# Mutating a minibinder against an Aeropyrum Trm112 family protein

The target is a Trm112 family protein from Aeropyrum.

Target sequence: MVRYYHIEMLACPECRNPRLILYVVREKRGAMPPQPERLKCRRWCYLFDRPASTVPLSTCVSSCVERDIEEGVLVCPACGRWYPIVEGIPVMMDDKYRDPERDREIASRLAGHVPEWVKLRAVAPVPLEPREAGEG

Starting binder sequence: GEELKELKEDFLSKFKSFMDKVKEKEELVAKQVGISPKSAKLLIQVFNAGSFYKVLEEAESEEEIRERVKEFLEIALSEEEAEKILKAIEKQ

Folding the sequences together gives this model.
Amino acid sequence: MVRYYHIEMLACPECRNPRLILYVVREKRGAMPPQPERLKCRRWCYLFDRPASTVPLSTCVSSCVERDIEEGVLVCPACGRWYPIVEGIPVMMDDKYRDPERDREIASRLAGHVPEWVKLRAVAPVPLEPREAGEG
Amino acid sequence: GEELKELKEDFLSKFKSFMDKVKEKEELVAKQVGISPKSAKLLIQVFNAGSFYKVLEEAESEEEIRERVKEFLEIALSEEEAEKILKAIEKQ
């Protein structure tokens, strides 16, 4: 299962942007990893959404390292692509290997659990929030 | 240093070569490496060259390279299968 400190190791598979937006829909407590004092983010704390240098290691050990992310979404702010976390697995596939029908199915189940500010950014390759035909 | 940069470039080249083979011949590579078919699919789904660049760039020693690559693979894979895959990458 992916954890918050693993997200820092990921980059956008399309544009290689090293900083993603993370929104967590569901998580659970997992096992304490071995040597949690060695788990330090280098640049960004995805749990608190701030620079890693602003978060003490004792806070990481007490508040972060046991959290398994079961469901969520990663969004590249540079290209607008989104990547779901499904059953603890970040699905980081580029457009060549994505299926639009599968993406629409995932989006339809996920959009209701994700705030508007995330959906406004998660627009490619298929918008996370399906657009309804409007009259204006 | 220059030696560490060369090790990172070599490792990255091996990762790309390995991943090209997995994408092309998924079942054969899984059998050769001794990982499950599910784990071979996870390799394709979770891991990409951009993330791998990032993991390598942040390593500050040869020892840290192997540790971080193993931790990266363990995002989606067991410790046992991550070790098998790491060795397979090193053989490229």

Nothing here was measured in a lab: every structure and every effect on binding is a computed prediction.

## Trial 1: I44V

I44, in the binder's third helix, only grazes target M93. Set against the starting design, our baseline, I44V is predicted to bind about equally well. Valine grazes M93 too, so the lost carbon probably contributed little. The baseline keeps I44.

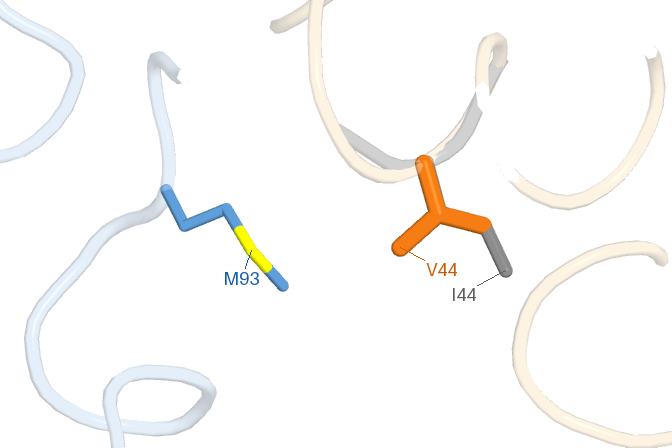
I44V near target M93, with the old side chain in gray, the new one in orange and target residues in blue. The close-ups each come from a single predicted structure, whose polar contacts are dashed; the text goes by what most predictions agree on, which may be fewer bonds.

## Trial 2: V55W

Binder V55, in helix 4, rests against target M9. The takeaway for V55W is that predicted binding deteriorates sharply. Tryptophan still touches M9, but binder N48 and S51 lose their hold on the target's L10–P13 stretch, while binder A49 gains contacts with L10, A11 and M92. The big ring seems to force a less favorable fit.

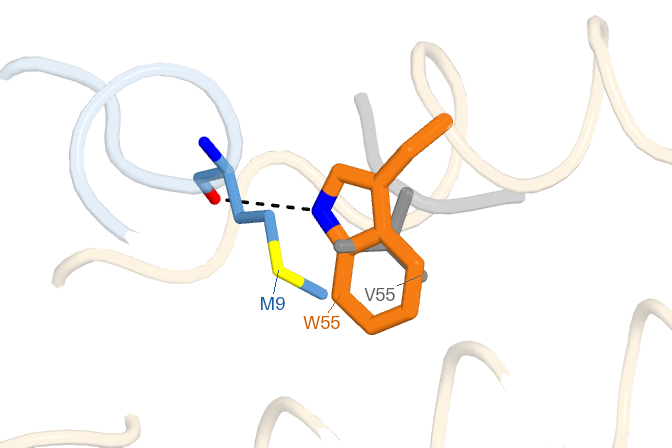
V55W beside target M9.

## Trial 3: K23H, K54Y, E71F, F72N

Binder K23 lies against target Y97, and K54 hydrogen-bonds to the backbone of target E8, L10 and P18. Binder E71 and F72 both touch target M9. Together, the four mutations lower predicted affinity steeply.

H23 and N72 keep their predecessors' partners, and F71 spreads over target Y5, H6, M9 and L39. Y54 leans on target A11 and P18 but makes none of lysine's hydrogen bonds. That loss is a plausible cause, though no single mutation can be blamed.

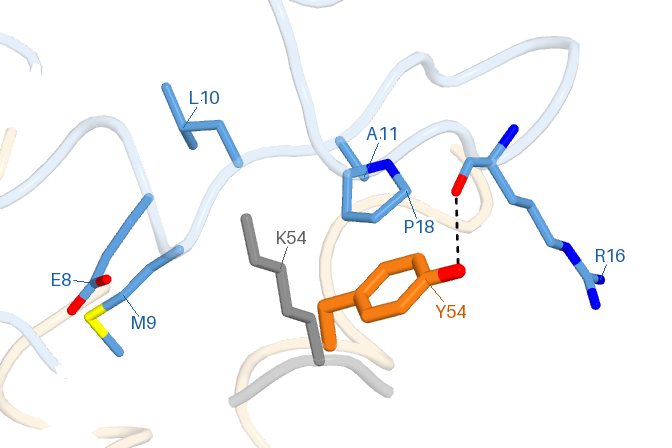
K54Y with target E8, M9, L10, A11, R16 and P18.

## Trial 4: F72D

Binder F72, in helix 5, sets its ring against target M9. The model marks F72D as probably a much worse binder. It finds no reliable arrangement for the complex, so there are no new contacts to read. Burying a charge against a greasy methionine is likely to be costly.

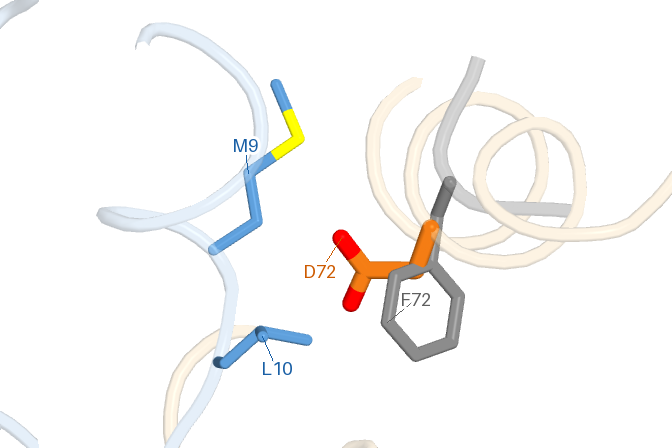
F72D with target M9 and L10.

## Trial 5: V46A, S51A, E71K, I75L

Binder V46 touches target P90, and S51 hydrogen-bonds to the backbone of target A11. Binder E71 meets target M9, while I75 nestles against V2, H6 and P90. With all four mutations, the complex is expected to form far less readily.

The binder cannot be placed with confidence. The set shrinks one hydrophobic side chain, reshapes another, removes a hydroxyl and reverses a charge, and any of these could contribute.

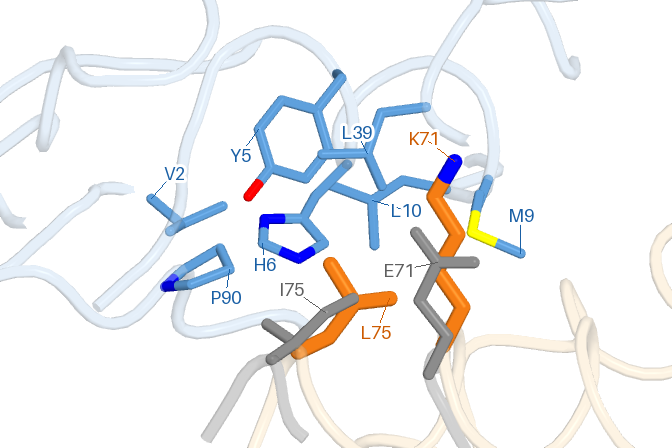
I75L and E71K among target V2, Y5, H6, M9, L10, L39 and P90.

## Trial 6: N48Y

N48, in the loop between binder helices 3 and 4, sits against target P13. Compared with the baseline, N48Y has far weaker predicted binding. Tyrosine keeps P13 and adds target M92 and M93, so the contacts alone don't explain the drop. This loop may simply accommodate a large ring poorly.

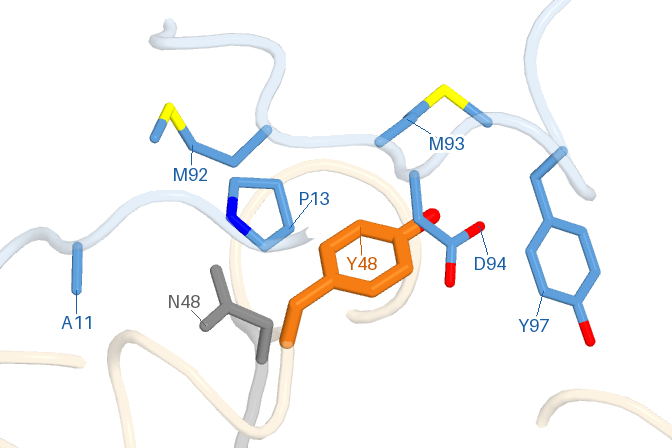
N48Y with target A11, P13, M92, M93, D94 and Y97.

## Trial 7: E58W

Binder E58, in helix 4, forms a salt bridge with target R43 and contacts target R42. The upshot of E58W is that predicted binding worsens. Tryptophan lies against target E8, R42 and R43 and keeps a backbone hydrogen bond to R42, but it cannot pair with a charge. New contacts elsewhere, including a salt bridge from binder E67 to target R38, apparently don't compensate.

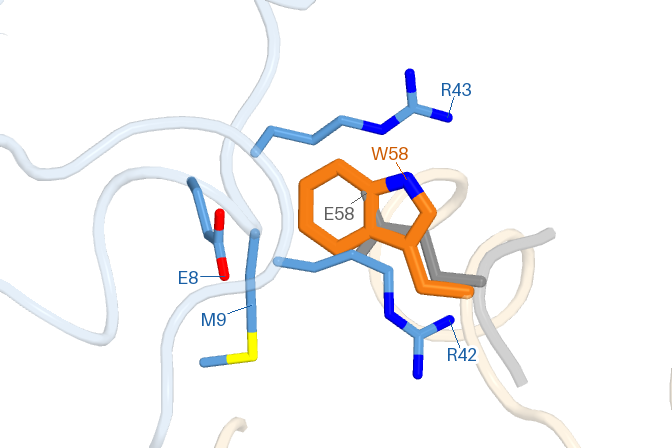
E58W with target E8, M9, R42 and R43.

## Trial 8: V46W

Binder V46, in helix 3, sits on the ring of target P90. V46W cuts computed affinity heavily. Tryptophan still meets P90, but contacts shift well away from it, and binder E58 loses its salt bridge with target R43. The extra bulk probably changes how the whole binder sits.

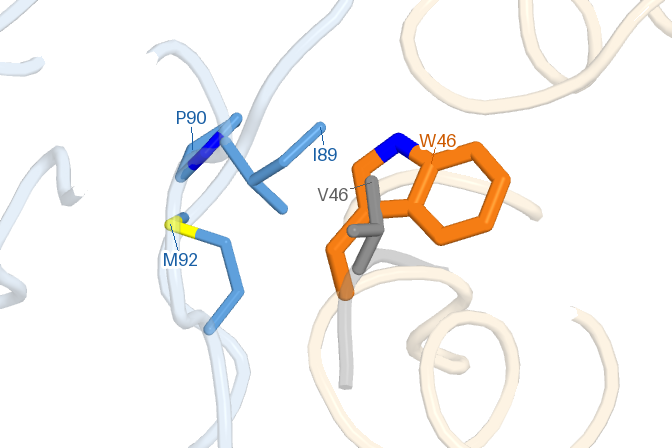
V46W with target I89, P90 and M92.

## Trial 9: L42R

Binder L42, also in helix 3, leans on target I89. The prediction labels L42R a probably better binder, and it becomes the new baseline.

Arginine still rests on I89, as its long hydrocarbon stem allows. The gains appear elsewhere: binder Q45 reaches target V91, binder E67 pairs with target R38, and binder E71 hydrogen-bonds to target H6. A subtly better seating may be responsible, since the arginine makes no salt bridge of its own with the target.

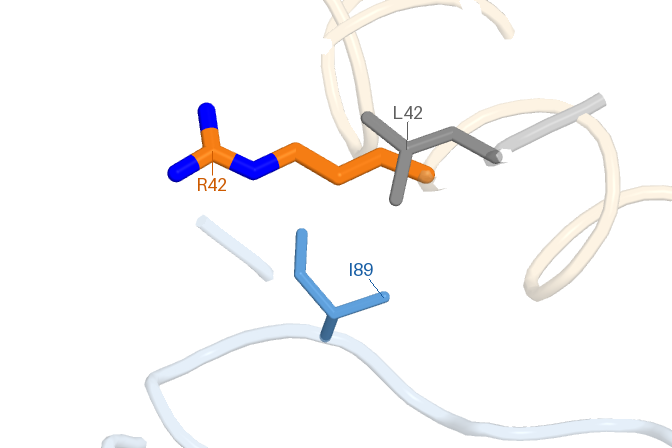
L42R beside target I89.

## Trial 10: Q32E, S39F, I44K, A76G

Binder Q32 and S39 have no lasting contact with the target, while I44 and A76 just brush target M93 and I89, respectively. With these four mutations, the complex is predicted to form much less readily.

The replacements are just as peripheral, yet binder E71 loses target H6, and binder I75 loses a backbone hydrogen bond to target M1. Glycine may loosen helix 5, which carries both, but its effect isn't isolated.

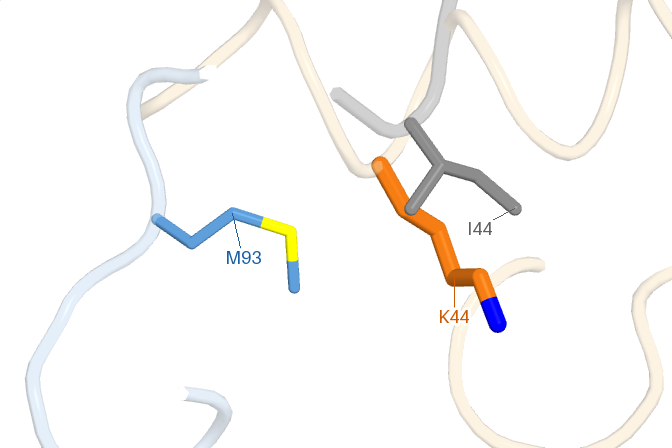
I44K near target M93.

## Trial 11: Q45E

Binder Q45, in helix 3, touches target V91 and makes a backbone-to-backbone hydrogen bond with M92. Next to the baseline, Q45E is about level in predicted binding. Glutamate keeps both interactions, reaches target M93 and forms a salt bridge with target R102. That bridge may only repay the cost of pulling the charges from water. The baseline retains Q45.

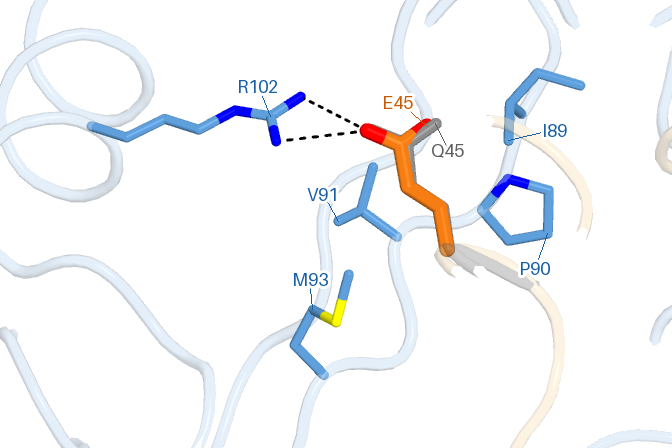
Q45E with target I89, P90, V91, M93 and R102.

## Trial 12: V55P

Binder V55 meets target M9 from within helix 4. For V55P, the bottom line is a large fall in predicted binding. Proline still touches M9, but binder K54 loses its hydrogen bond to target L10 and ends up near the like-charged target R43. Binder N48 and E71 lose interactions too. Proline lacks the backbone NH a helix relies on, so distortion is the likely cause.

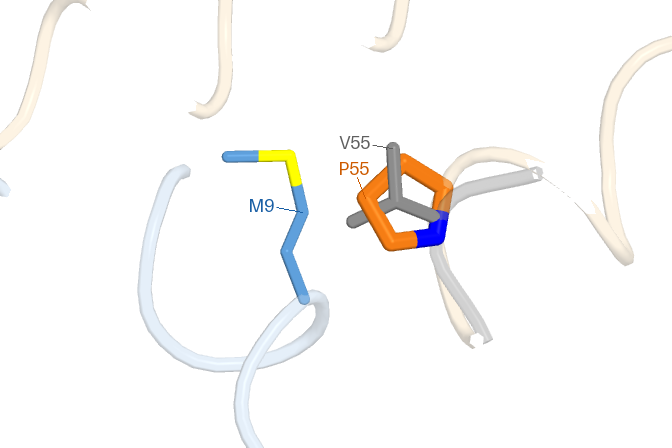
V55P beside target M9.

## Trial 13: F72L

Binder F72 offers target M9 a broad aromatic face. F72L reduces predicted affinity. Leucine touches target M9 and L10, but binder S51 loses L10 and A11, and binder N48 trades target P13 for a hydrogen bond to M92. Along with the aspartate result, this suggests that hydrophobicity matters here and that phenylalanine's shape adds something more.

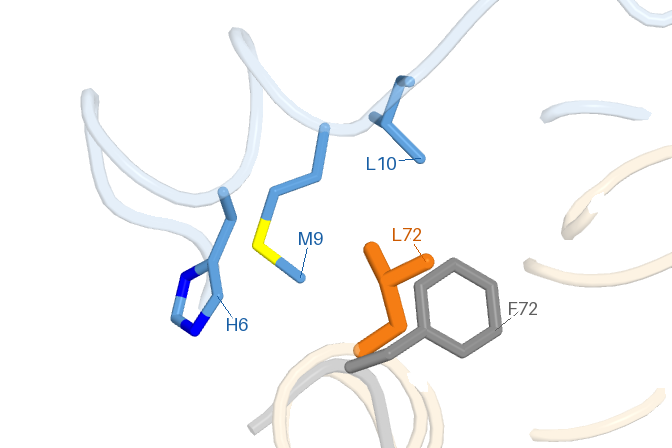
F72L with target H6, M9 and L10.

## Trial 14: N48F

Binder N48 is the small, polar loop residue against target P13. N48F reads as probably a far worse binder in the model. The ring leaves P13 for target M92, M93, D94 and Y97. Both aromatics tried here reach more of the target and fare badly, hinting that the loop prefers something compact or more polar.

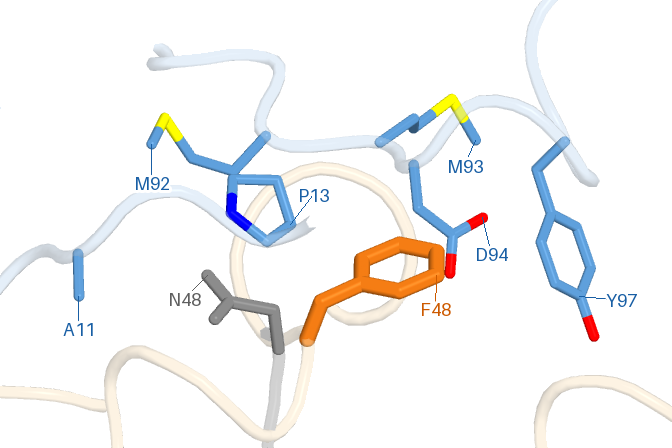
N48F with target A11, P13, M92, M93, D94 and Y97.

## Trial 15: E64L

Binder E64, in helix 5, forms a salt bridge with target R42. If the binder takes on E64L, the complex is expected to form less readily. Leucine finds no stable partner on the target, and farther along the helix, binder E71 and I75 lose their hydrogen bonds to target H6 and M1. The charge pair may help anchor this helix.

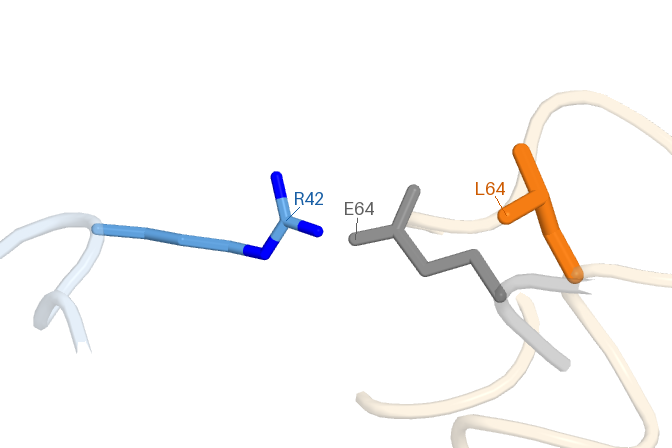
E64L near target R42.

## Trial 16: I75D

Binder I75, in helix 5, fits against target V2, H6 and P90, and its backbone hydrogen-bonds to M1. Against the baseline, I75D is far inferior in computed binding. Aspartate hydrogen-bonds to H6 but gives up M1, V2 and P90, while binder E71 loses target H6 and M9. A new polar bond seems a poor trade for covering this largely hydrophobic patch.

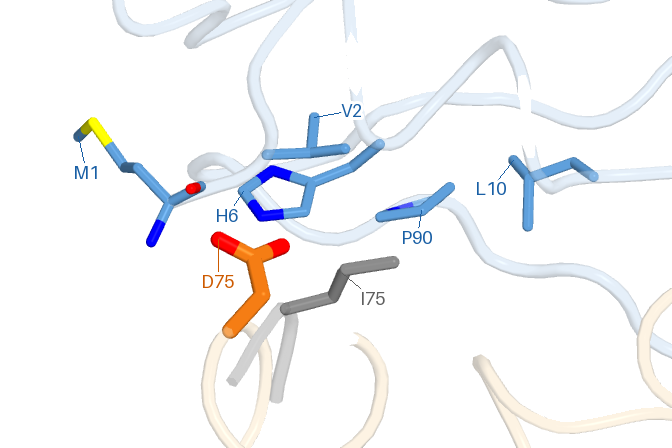
I75D with target M1, V2, H6, L10 and P90.

## Trial 17: F11L, A40M, R42L, A76G

Binder F11 and A40 make no consistent target contact. Binder R42 rests on target I89, which A76 skims. The takeaway for this set is that predicted binding drops greatly.

The mutated positions keep much the same contacts, but binder E71 loses its hydrogen bond to target H6, which arrived with L42R. Undoing that mutation plausibly contributes. A76G also appeared in trial 10, making it a suspect, though it is never tested alone.

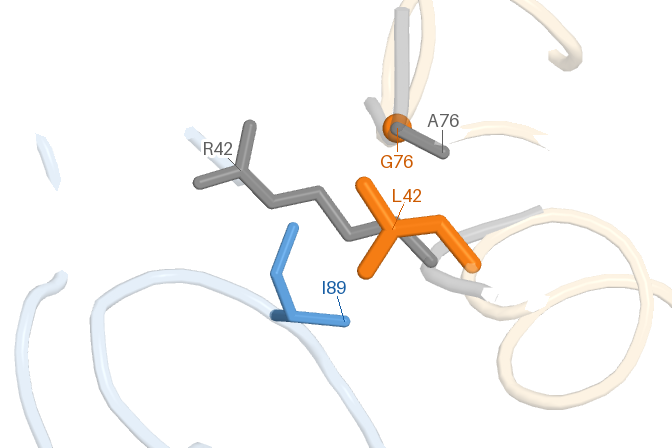
R42L and A76G near target I89.

## Trial 18: Q45E, N48D, G50A, Y53S

Binder Q45 contacts target V91 and M92, and N48 touches target P13. In binder helix 4, G50 grazes target A11 and R16, while Y53 has no persistent partner in the baseline. Together, these mutations raise predicted affinity, and all four enter the baseline.

E45 keeps the backbone bond to M92 and rests on target M93, while D48 stays on P13. A50 now presses against R16, which S53 only brushes. Binder K23 and K54 pick up target Y97 and M9, respectively. Alanine may steady the helix, and the added negative charge may suit the target's arginines. Q45E was about neutral alone, but the credit can't be divided further.

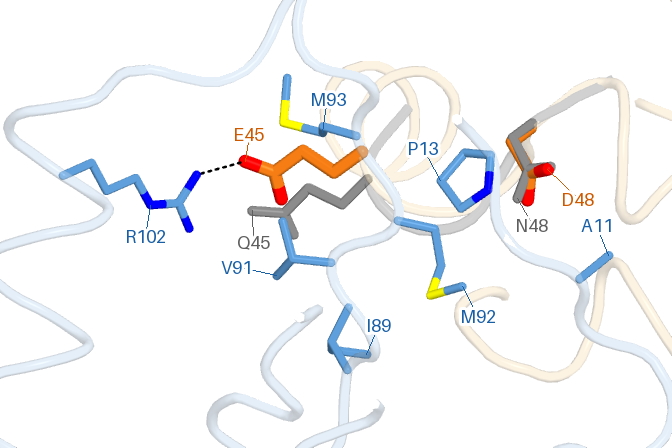
Q45E and N48D with target A11, P13, I89, V91, M92, M93 and R102.

## The best design

The overall best carries L42R, Q45E, N48D, G50A and Y53S. It is predicted to bind better than the starting design, with a confidently modelled interface.

Final binder sequence: GEELKELKEDFLSKFKSFMDKVKEKEELVAKQVGISPKSAKRLIEVFDAASFSKVLEEAESEEEIRERVKEFLEIALSEEEAEKILKAIEKQ

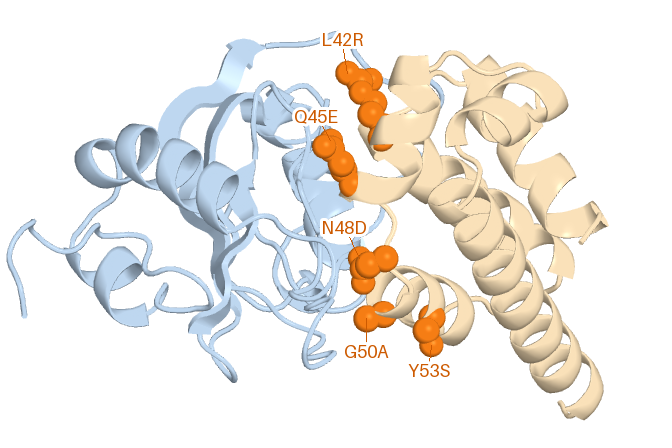
The final complex, with the target in pale blue, the binder in pale orange and side chains that differ from the start as orange spheres.

## What this target wants

The predictions favor well-fitted hydrophobic side chains at the center: binder V55 and F72 on target M9, V46 on target P90, and I75 across target V2, H6 and P90. Around them, binder K54 and S51 hydrogen-bond to the target's backbone, as does the main chain at binder position 45. The side chains at 51 and 54 look worth keeping, although they were only changed in groups.

Acidic residues suit the target's arginines in these models, with binder E58, E64 and E67 pairing with target R43, R42 and R38, respectively. Binder E71 adds a hydrogen bond to target H6. Arginine is favored over leucine at binder position 42, and a compact polar residue at 48. The combination of E45, D48, A50 and S53 is favored as a package.

The predictions disfavor tryptophan at binder positions 46 and 55, proline at 55, aromatics at 48, aspartate at 72 or 75, and hydrophobic replacements for E58 or E64. Even leucine falls short at 72, and glycine at 76 deserves caution. On this target, touching more residues often goes with weaker predicted binding, so preserving the existing fit comes first.